# Fitting a nanobody to the helices of UPF0122 protein CJ205_06865

How can a binder cover greasy side chains without stranding the charged groups beside them? The largely helical site on UPF0122 protein CJ205_06865, from *Dolosicoccus paucivorans*, mixes both kinds. Burying hydrocarbon is generally favorable, whereas taking water from a charge is costly unless a partner replaces it.

Target sequence: MKDSEVASVSLEKMVRLNQLYSFYASLLTDRQREIFRMYYAEDFSLGEIAETIGISRQGVRDSLKRSEEALEHYETHLQLSKRRSRRQMILSDMEDLITDDSPLYPLIKQLHQMDVE

Starting nanobody: QVQLVESGGGLVQTGDSLRLSCAASGRTSGISLMGWFRQAPGKERELVAAILWESNQPYYADFAKGRFTISRDNAKNMLYLRMSSLKPEDTAVYYCAAAPPGDYLNTLDGFNYWGQGTQVTVSS

The predicted pose of the binder on its target:
């Protein structure tokens, strides 16, 4: 029997990796991006990716592992995801201090929107 | 403060479909993740599906894949769960939940806003 280790991804890991991917995707190879998207964004199984790409299931897993390591490596040095998270928390705290008709409210919303773009 | 109100639960038969809705109101610009959880009597609450608010990317628990679809209408601040091919083991109270921005190392525990729940009962 193939263990759950082959197919199991937690919500926390998926959220983390998608956040890093949104910042650093252009620093991955074309093949890495293709496999990453199929697995994390399109919810393909390792087997489905292997069939589509024409490599073994272990080759898909190895590509995903290398991509995950690369994304974490970039974040270690650049911290774009961490900085965005901290900024969003600060903006949320600021919203809690004001009313909806405050002239600060539209400015806070603009700052939120900058992090989405 | 974010308020969540679920609707759409009810009694259905095995094989039926049902669509749950969740209306979000209040300071919703601070929401980063929304999801549906369920809790059957005597069991732990479990994730059904989640969606990253800005990217609209879904996540499904294994039991939900292929049968349930999470979606949202950002303009209306609505979250939906379409459930098909329902089984008696899907019987539970279903909760809408939302998480503010934050540290995603423990994302499931970061859901700070909860609705009151809507009962779904699937008879055999």
């Amino acid at each position: 029997m193939k263990d759950s280790e082959v197919a199991s991804v937690s919500l926390e890991k998926m959220v983390r990796l998608n956040q890093l991917y949104s910042f650093y995707a252009s620093l991955l190879t074309d093949r890495q991006r293709e496999i990453f998207r199929m697995y994390y964004a399109e919810d393909f199984s390792l087997g489905e990716i292997a069939e589509t790409i024409g490599i073994s299931r272990q080759g898909v897993r190895d590509s995903l592992k290398r991509s995950e390591e690369a994304l974490e490596h970039y974040e270690t040095h650049l911290q774009l995801s961490k900085r965005r998270s901290r900024r969003q928390m600060i903006l949320s705290d600021m919203e809690d201090l004001i009313t909806d008709d405050s002239p600060l409210y539209p400015l806070i919303k603009q700052l939120h929107q900058m992090d989405v773009e | 403060q974010v308020q969540l109100v679920e609707s759409g639960g009810g009694l259905v038969q095995t094989g039926d479909s049902l669509r749950l809705s969740c209306a979000a109101s209040g300071r919703t610009s601070g929401i980063s993740l929304m999801g549906w959880f369920r809790q059957a009597p005597g069991k732990e609450r479990e994730l059904v599906a989640a969606i990253l608010w800005e990217s609209n990317q879904p996540y499904y628990a294994d039991f939900a894949k292929g049968r349930f679809t999470i979606s949202r209408d950002n303009a209306k601040n609505m979250l939906y769960l379409r459930m098909s091919s329902l089984k008696p083991e899907d019987t539970a109270v279903y909760y809408c939940a939302a998480a503010p921005p934050g540290d995603y190392l423990n994302t499931l525990d970061g859901f700070n806003y909860w609705g009151q729940g809507t009962q779904v009962t699937v008879s055999s």

Every structure and binding effect described here is computed, not measured. Each variant is compared with the reference, the best design so far, and numbering runs sequentially along each chain rather than by an antibody scheme.

## 1. E54L

The binder's Glu54, in CDR2, rests against target Val116. Leucine here is predicted to be harmless but no better, and is not kept. It also meets Val116, which suggests that this contact does not need a charge.

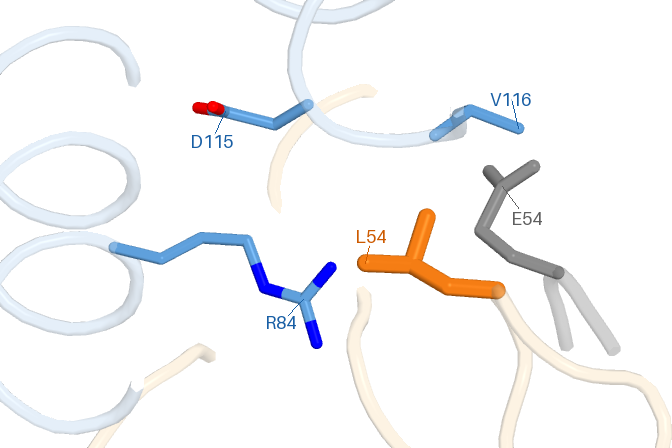
E54L near target Arg84, Asp115 and Val116, with the old side chain gray, the new one orange and target residues blue. Each close-up shows one of several predicted models, with close polar atoms joined by dashes; the description keeps to bonds found in a majority of the models.

## 2. L105G and T107G

In the binder's CDR3, Leu105 grazes target Glu12 and Thr107 lies against it. The predicted effect of two glycines is neutral, so the reference stands. Gly105 makes no lasting contact, Gly107 only brushes Glu12, and binder Leu108 loses its backbone hydrogen bond to that residue. Neither original side chain seems essential.

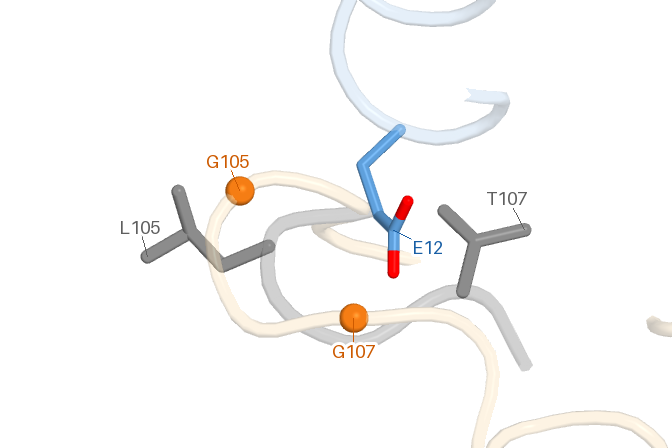
L105G and T107G near target Glu12, with the old binder overlaid on the new pose.

## 3. T107N

Binder Thr107, against target Glu12, now changes alone. Predicted binding is about the same, and threonine stays. Asparagine hardly reaches Glu12, again suggesting that this contact contributes little.

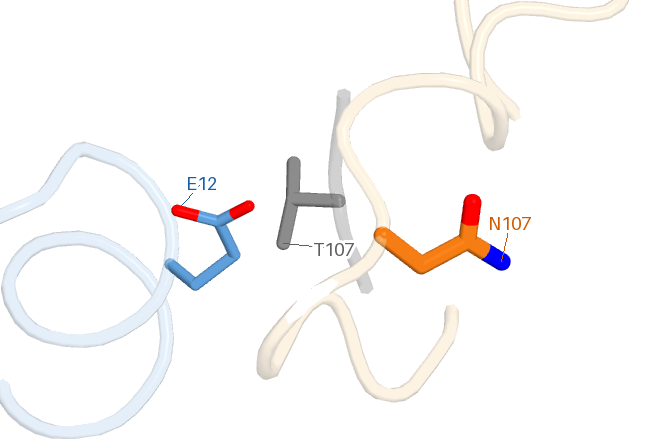
T107N beside target Glu12, with the old binder overlaid on the new pose.

## 4. L52E

The binder's Leu52, in CDR2, covers target Val15. Glutamate is predicted to destabilize the complex and is discarded. No reliable pose emerges, but pressing a carboxylate against valine would plausibly cost hydration and return little.

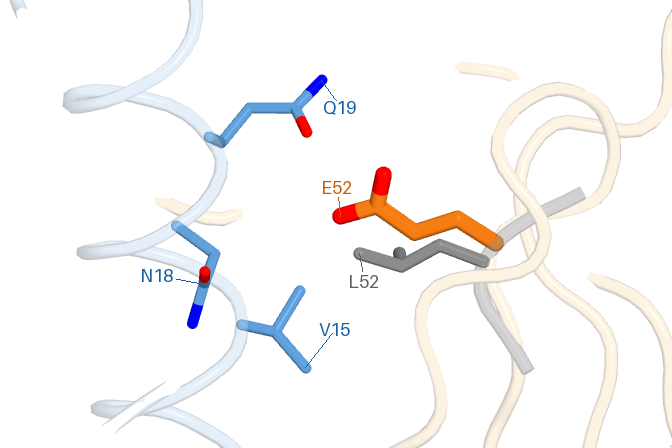
L52E near target Val15, Asn18 and Gln19.

## 5. A99L

Binder Ala99, at the base of CDR3, has no persistent contact with the target. The leucine variant outperforms the reference in silico and replaces it.

Leu99 makes no lasting contact either, but other residues shift: binder Leu33 meets target Leu11 and binder Leu52 meets target Met14, while binder Ser29 loses its hydrogen bond to target Glu95. The benefit may be indirect, through the way the loops settle.

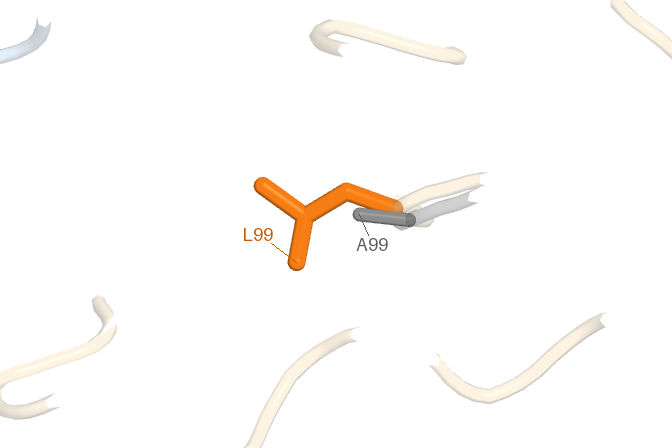
A99L, with no target residue close enough to draw.

## 6. S29R and L108G

Binder Ser29, in CDR1, touches target His112, and binder Leu108, in CDR3, leans on target Leu11. Together the substitutions are predicted to impair binding severely, and both are dropped. The pose is too uncertain to read. Glycine may uncover Leu11, or arginine may crowd His112, and the effects cannot be separated.

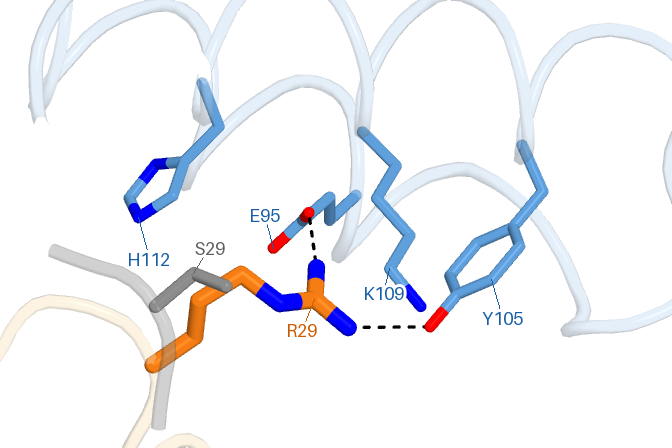
S29R among target Glu95, Tyr105, Lys109 and His112.

## 7. G30R and Y59T

The binder's Gly30, in CDR1, skims target Gln88 and His112, while its Tyr59, in CDR2, lies across target Ser10, Leu11 and Met14. The predicted effect is strongly negative, leaving the reference unchanged. No dependable pose is found. Losing the broad aromatic ring is a plausible cause, but so is forcing arginine into a glycine position.

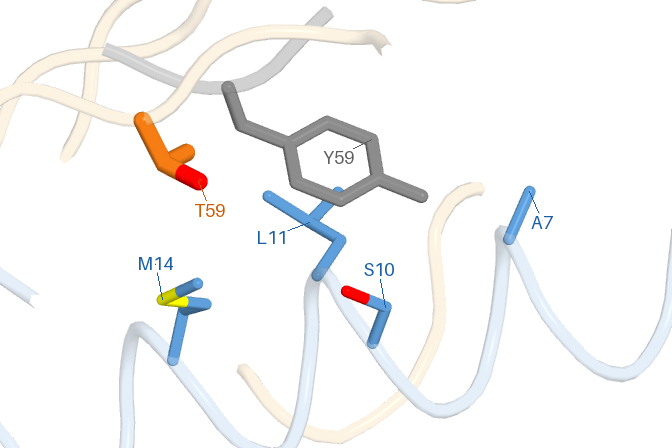
Y59T near target Ala7, Ser10, Leu11 and Met14.

## 8. G30T and N106E

Binder Gly30 lightly touches target Gln88 and His112, and the backbone of binder Asn106, in CDR3, hydrogen-bonds to target Glu12. This variant underperforms in silico and is set aside.

Thr30 grazes target Ser92, Glu95 and His112, and Glu106 only brushes Glu12. Binder Arg27 and Ser29 lose their packing against target Tyr105 and His112. A disturbed CDR1 or repulsion between the glutamates could be responsible.

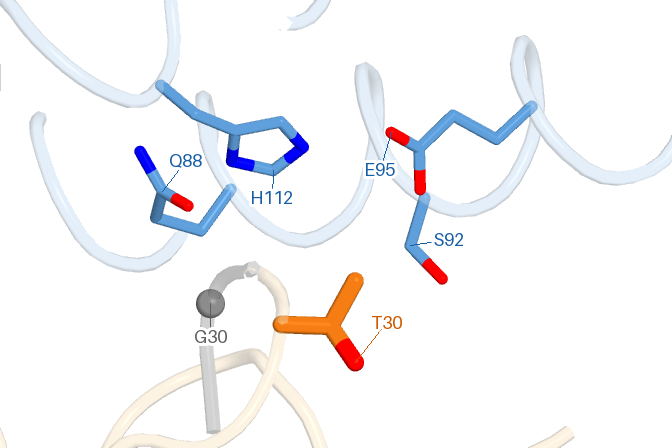
G30T near target Gln88, Ser92, Glu95 and His112.

## 9. E54S

Binder Glu54, still against target Val116, shrinks to serine. The predicted effect is neutral, and glutamate remains. Serine holds no stable contact, so touching Val116 appears dispensable.

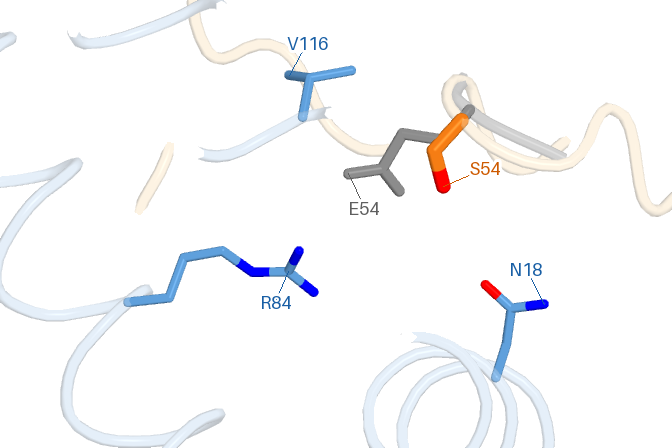
E54S with target Asn18, Arg84 and Val116.

## 10. S29D

Binder Ser29, next to target His112, becomes acidic. The substitution is predicted to be harmful and is not retained. Asp29 keeps that contact and forms a salt bridge with target Lys109, but it also sits close to target Glu95. Binder Arg27 meanwhile loses its hydrogen bond to the backbone of target Ile98. Repulsion from Glu95 probably outweighs the new ion pair.

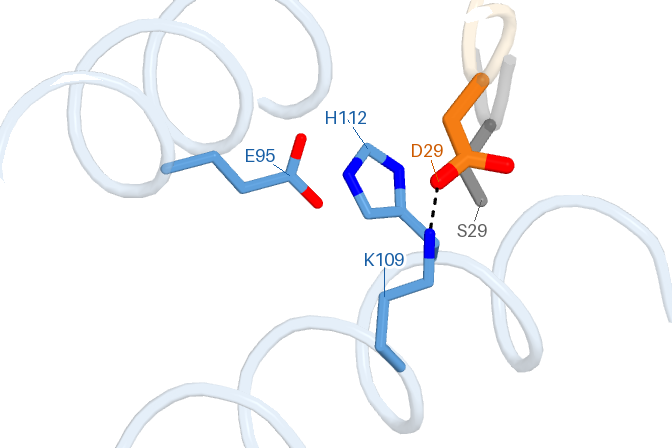
S29D among target Glu95, Lys109 and His112.

## 11. P100R

Binder Pro100, in CDR3, has no regular partner on the target. Arginine is predicted to stabilize the complex and joins A99L in the reference.

Arg100 forms a salt bridge with target Asp93, the backbone of binder Gly102 hydrogen-bonds to target Ser85, and binder Tyr59 gains a hydrogen bond to the backbone of target Leu11. Charge pairing may help, as may freeing the loop from proline's ring.

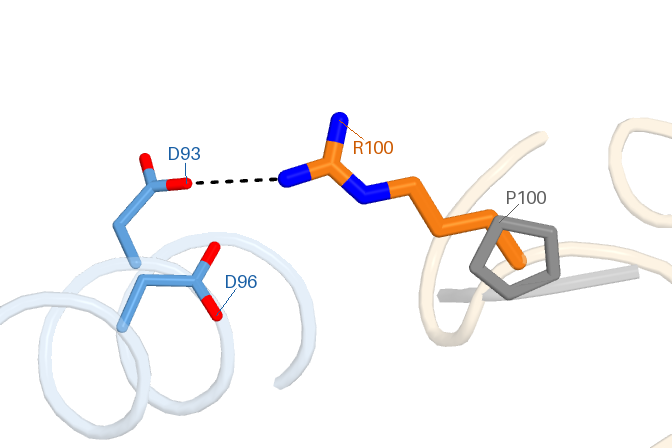
P100R near target Asp93 and Asp96.

## 12. Q57V and N106T

Binder Gln57, in CDR2, hydrogen-bonds to target Asn18 and rests on target Ala41, while binder Asn106 now only grazes target Glu12. The pair is predicted to improve binding, and both substitutions enter the reference.

Val57 keeps the Ala41 contact without the hydrogen bond, and Thr106 still just skims Glu12. Valine may suit alanine's methyl group better, but the contacts do not clearly explain the gain, and neither substitution is tested alone.

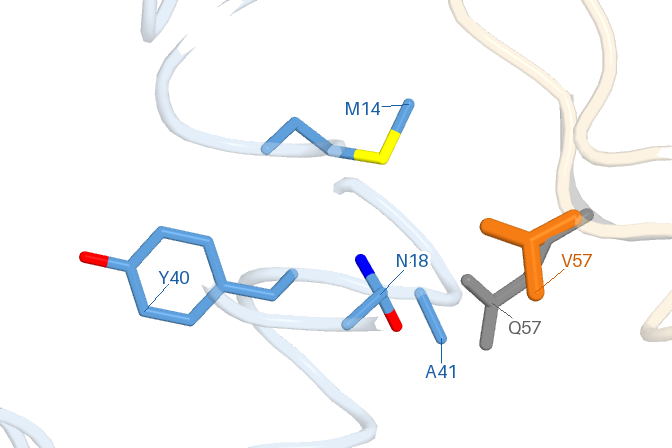
Q57V near target Met14, Asn18, Tyr40 and Ala41.

## 13. A50I

The binder's Ala50, in CDR2, sits against target Leu11. Isoleucine is predicted to destabilize the complex greatly, so alanine stays.

Ile50 still touches Leu11, but binder Tyr59 leaves target Val9 and Ser10 for new contacts with Met14 and Val15, and binder Leu52 loses Met14. The extra bulk seems to push a closely fitted patch out of register.

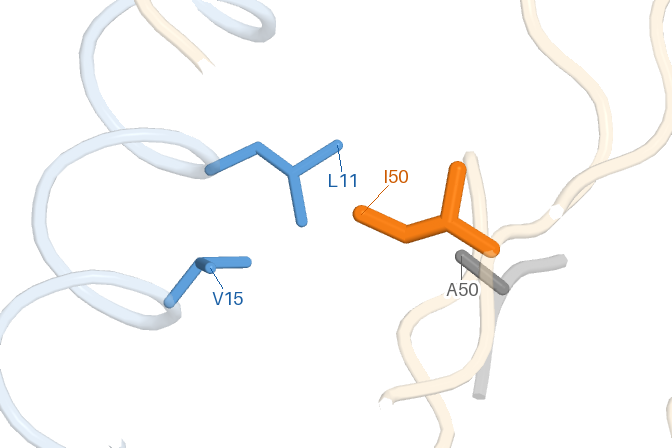
A50I beside target Leu11 and Val15.

## 14. A50V

Binder Ala50, on target Leu11, now becomes valine. The predicted effect is negative, though less so than with isoleucine, and the reference holds. Val50 retains Leu11, but the binder's framework Leu47 loses it, and binder Tyr59 loses its hydrogen bond to target Val9. The penalty grows with side-chain size, which points to limited room.

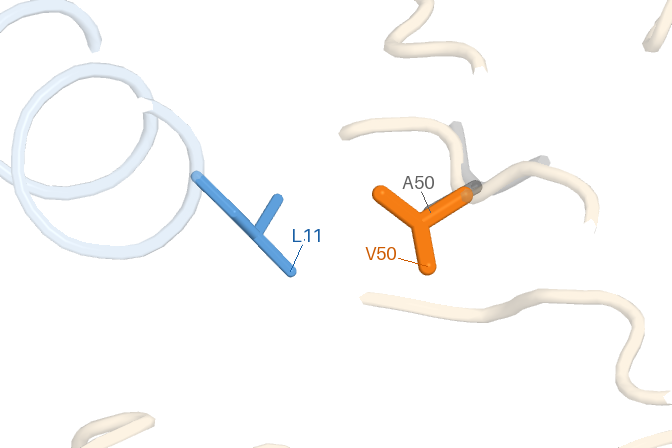
A50V beside target Leu11.

## 15. R27N

Binder Arg27, in CDR1, hydrogen-bonds to the target backbone at Glu95 and Ile98, lies against target Glu95 and Tyr105, and pairs with target Asp100. Asparagine is predicted to be harmless, without improving on the reference, and is not adopted.

Asn27 still touches Glu95 and hydrogen-bonds to target Asp96 and the backbone of target Ser92. The bridge from binder Arg100 to target Asp93, absent in the reference, also returns. These contacts may compensate for those lost.

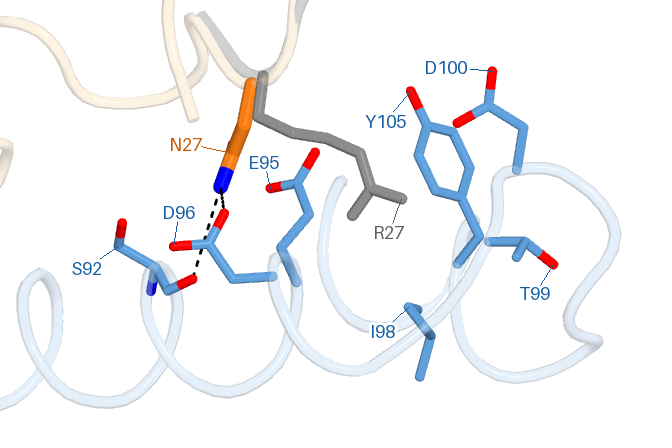
R27N among target Ser92, Glu95, Asp96, Ile98, Thr99, Asp100 and Tyr105.

## The resulting design

The best design is variant 12, carrying Q57V, A99L, P100R and N106T. It far outperforms the starting nanobody in silico, although its interface is predicted with only moderate confidence.

Final sequence: QVQLVESGGGLVQTGDSLRLSCAASGRTSGISLMGWFRQAPGKERELVAAILWESNVPYYADFAKGRFTISRDNAKNMLYLRMSSLKPEDTAVYYCAALRPGDYLTTLDGFNYWGQGTQVTVSS

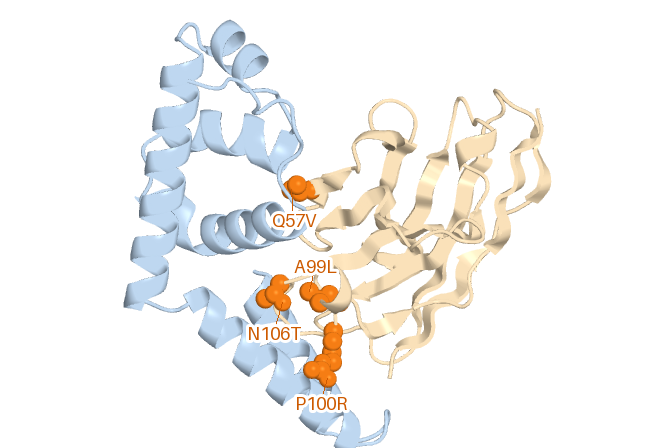
The final complex, with the target pale blue, the binder pale orange and side chains that differ from the start as orange spheres.

## What this target wants from a binder

The predictions favor a closely fitted nonpolar cover over target Leu11, Met14 and Val15, supplied by binder Leu33, Leu47, Ala50, Leu52, Tyr59, Leu105, Leu108 and Phe111. Position 50 does best small, and position 52 prefers leucine to an acid. Aromatic Tyr59 and aliphatic Leu108 look worth preserving, although each is changed only alongside another residue.

Around this patch, the models favor leucine at binder position 99, valine at 57 together with threonine at 106, and arginine at 100, whose bridge to target Asp93 comes and goes. Binder positions 54, 105 and 107 tolerate the substitutions tried, and position 27 accepts either arginine or asparagine as a hydrogen-bonding partner.

The predictions argue against added bulk at binder position 50, acids at 29 or 52 and, less certainly, replacing Gly30 or placing an acid at 106, beside target Glu12.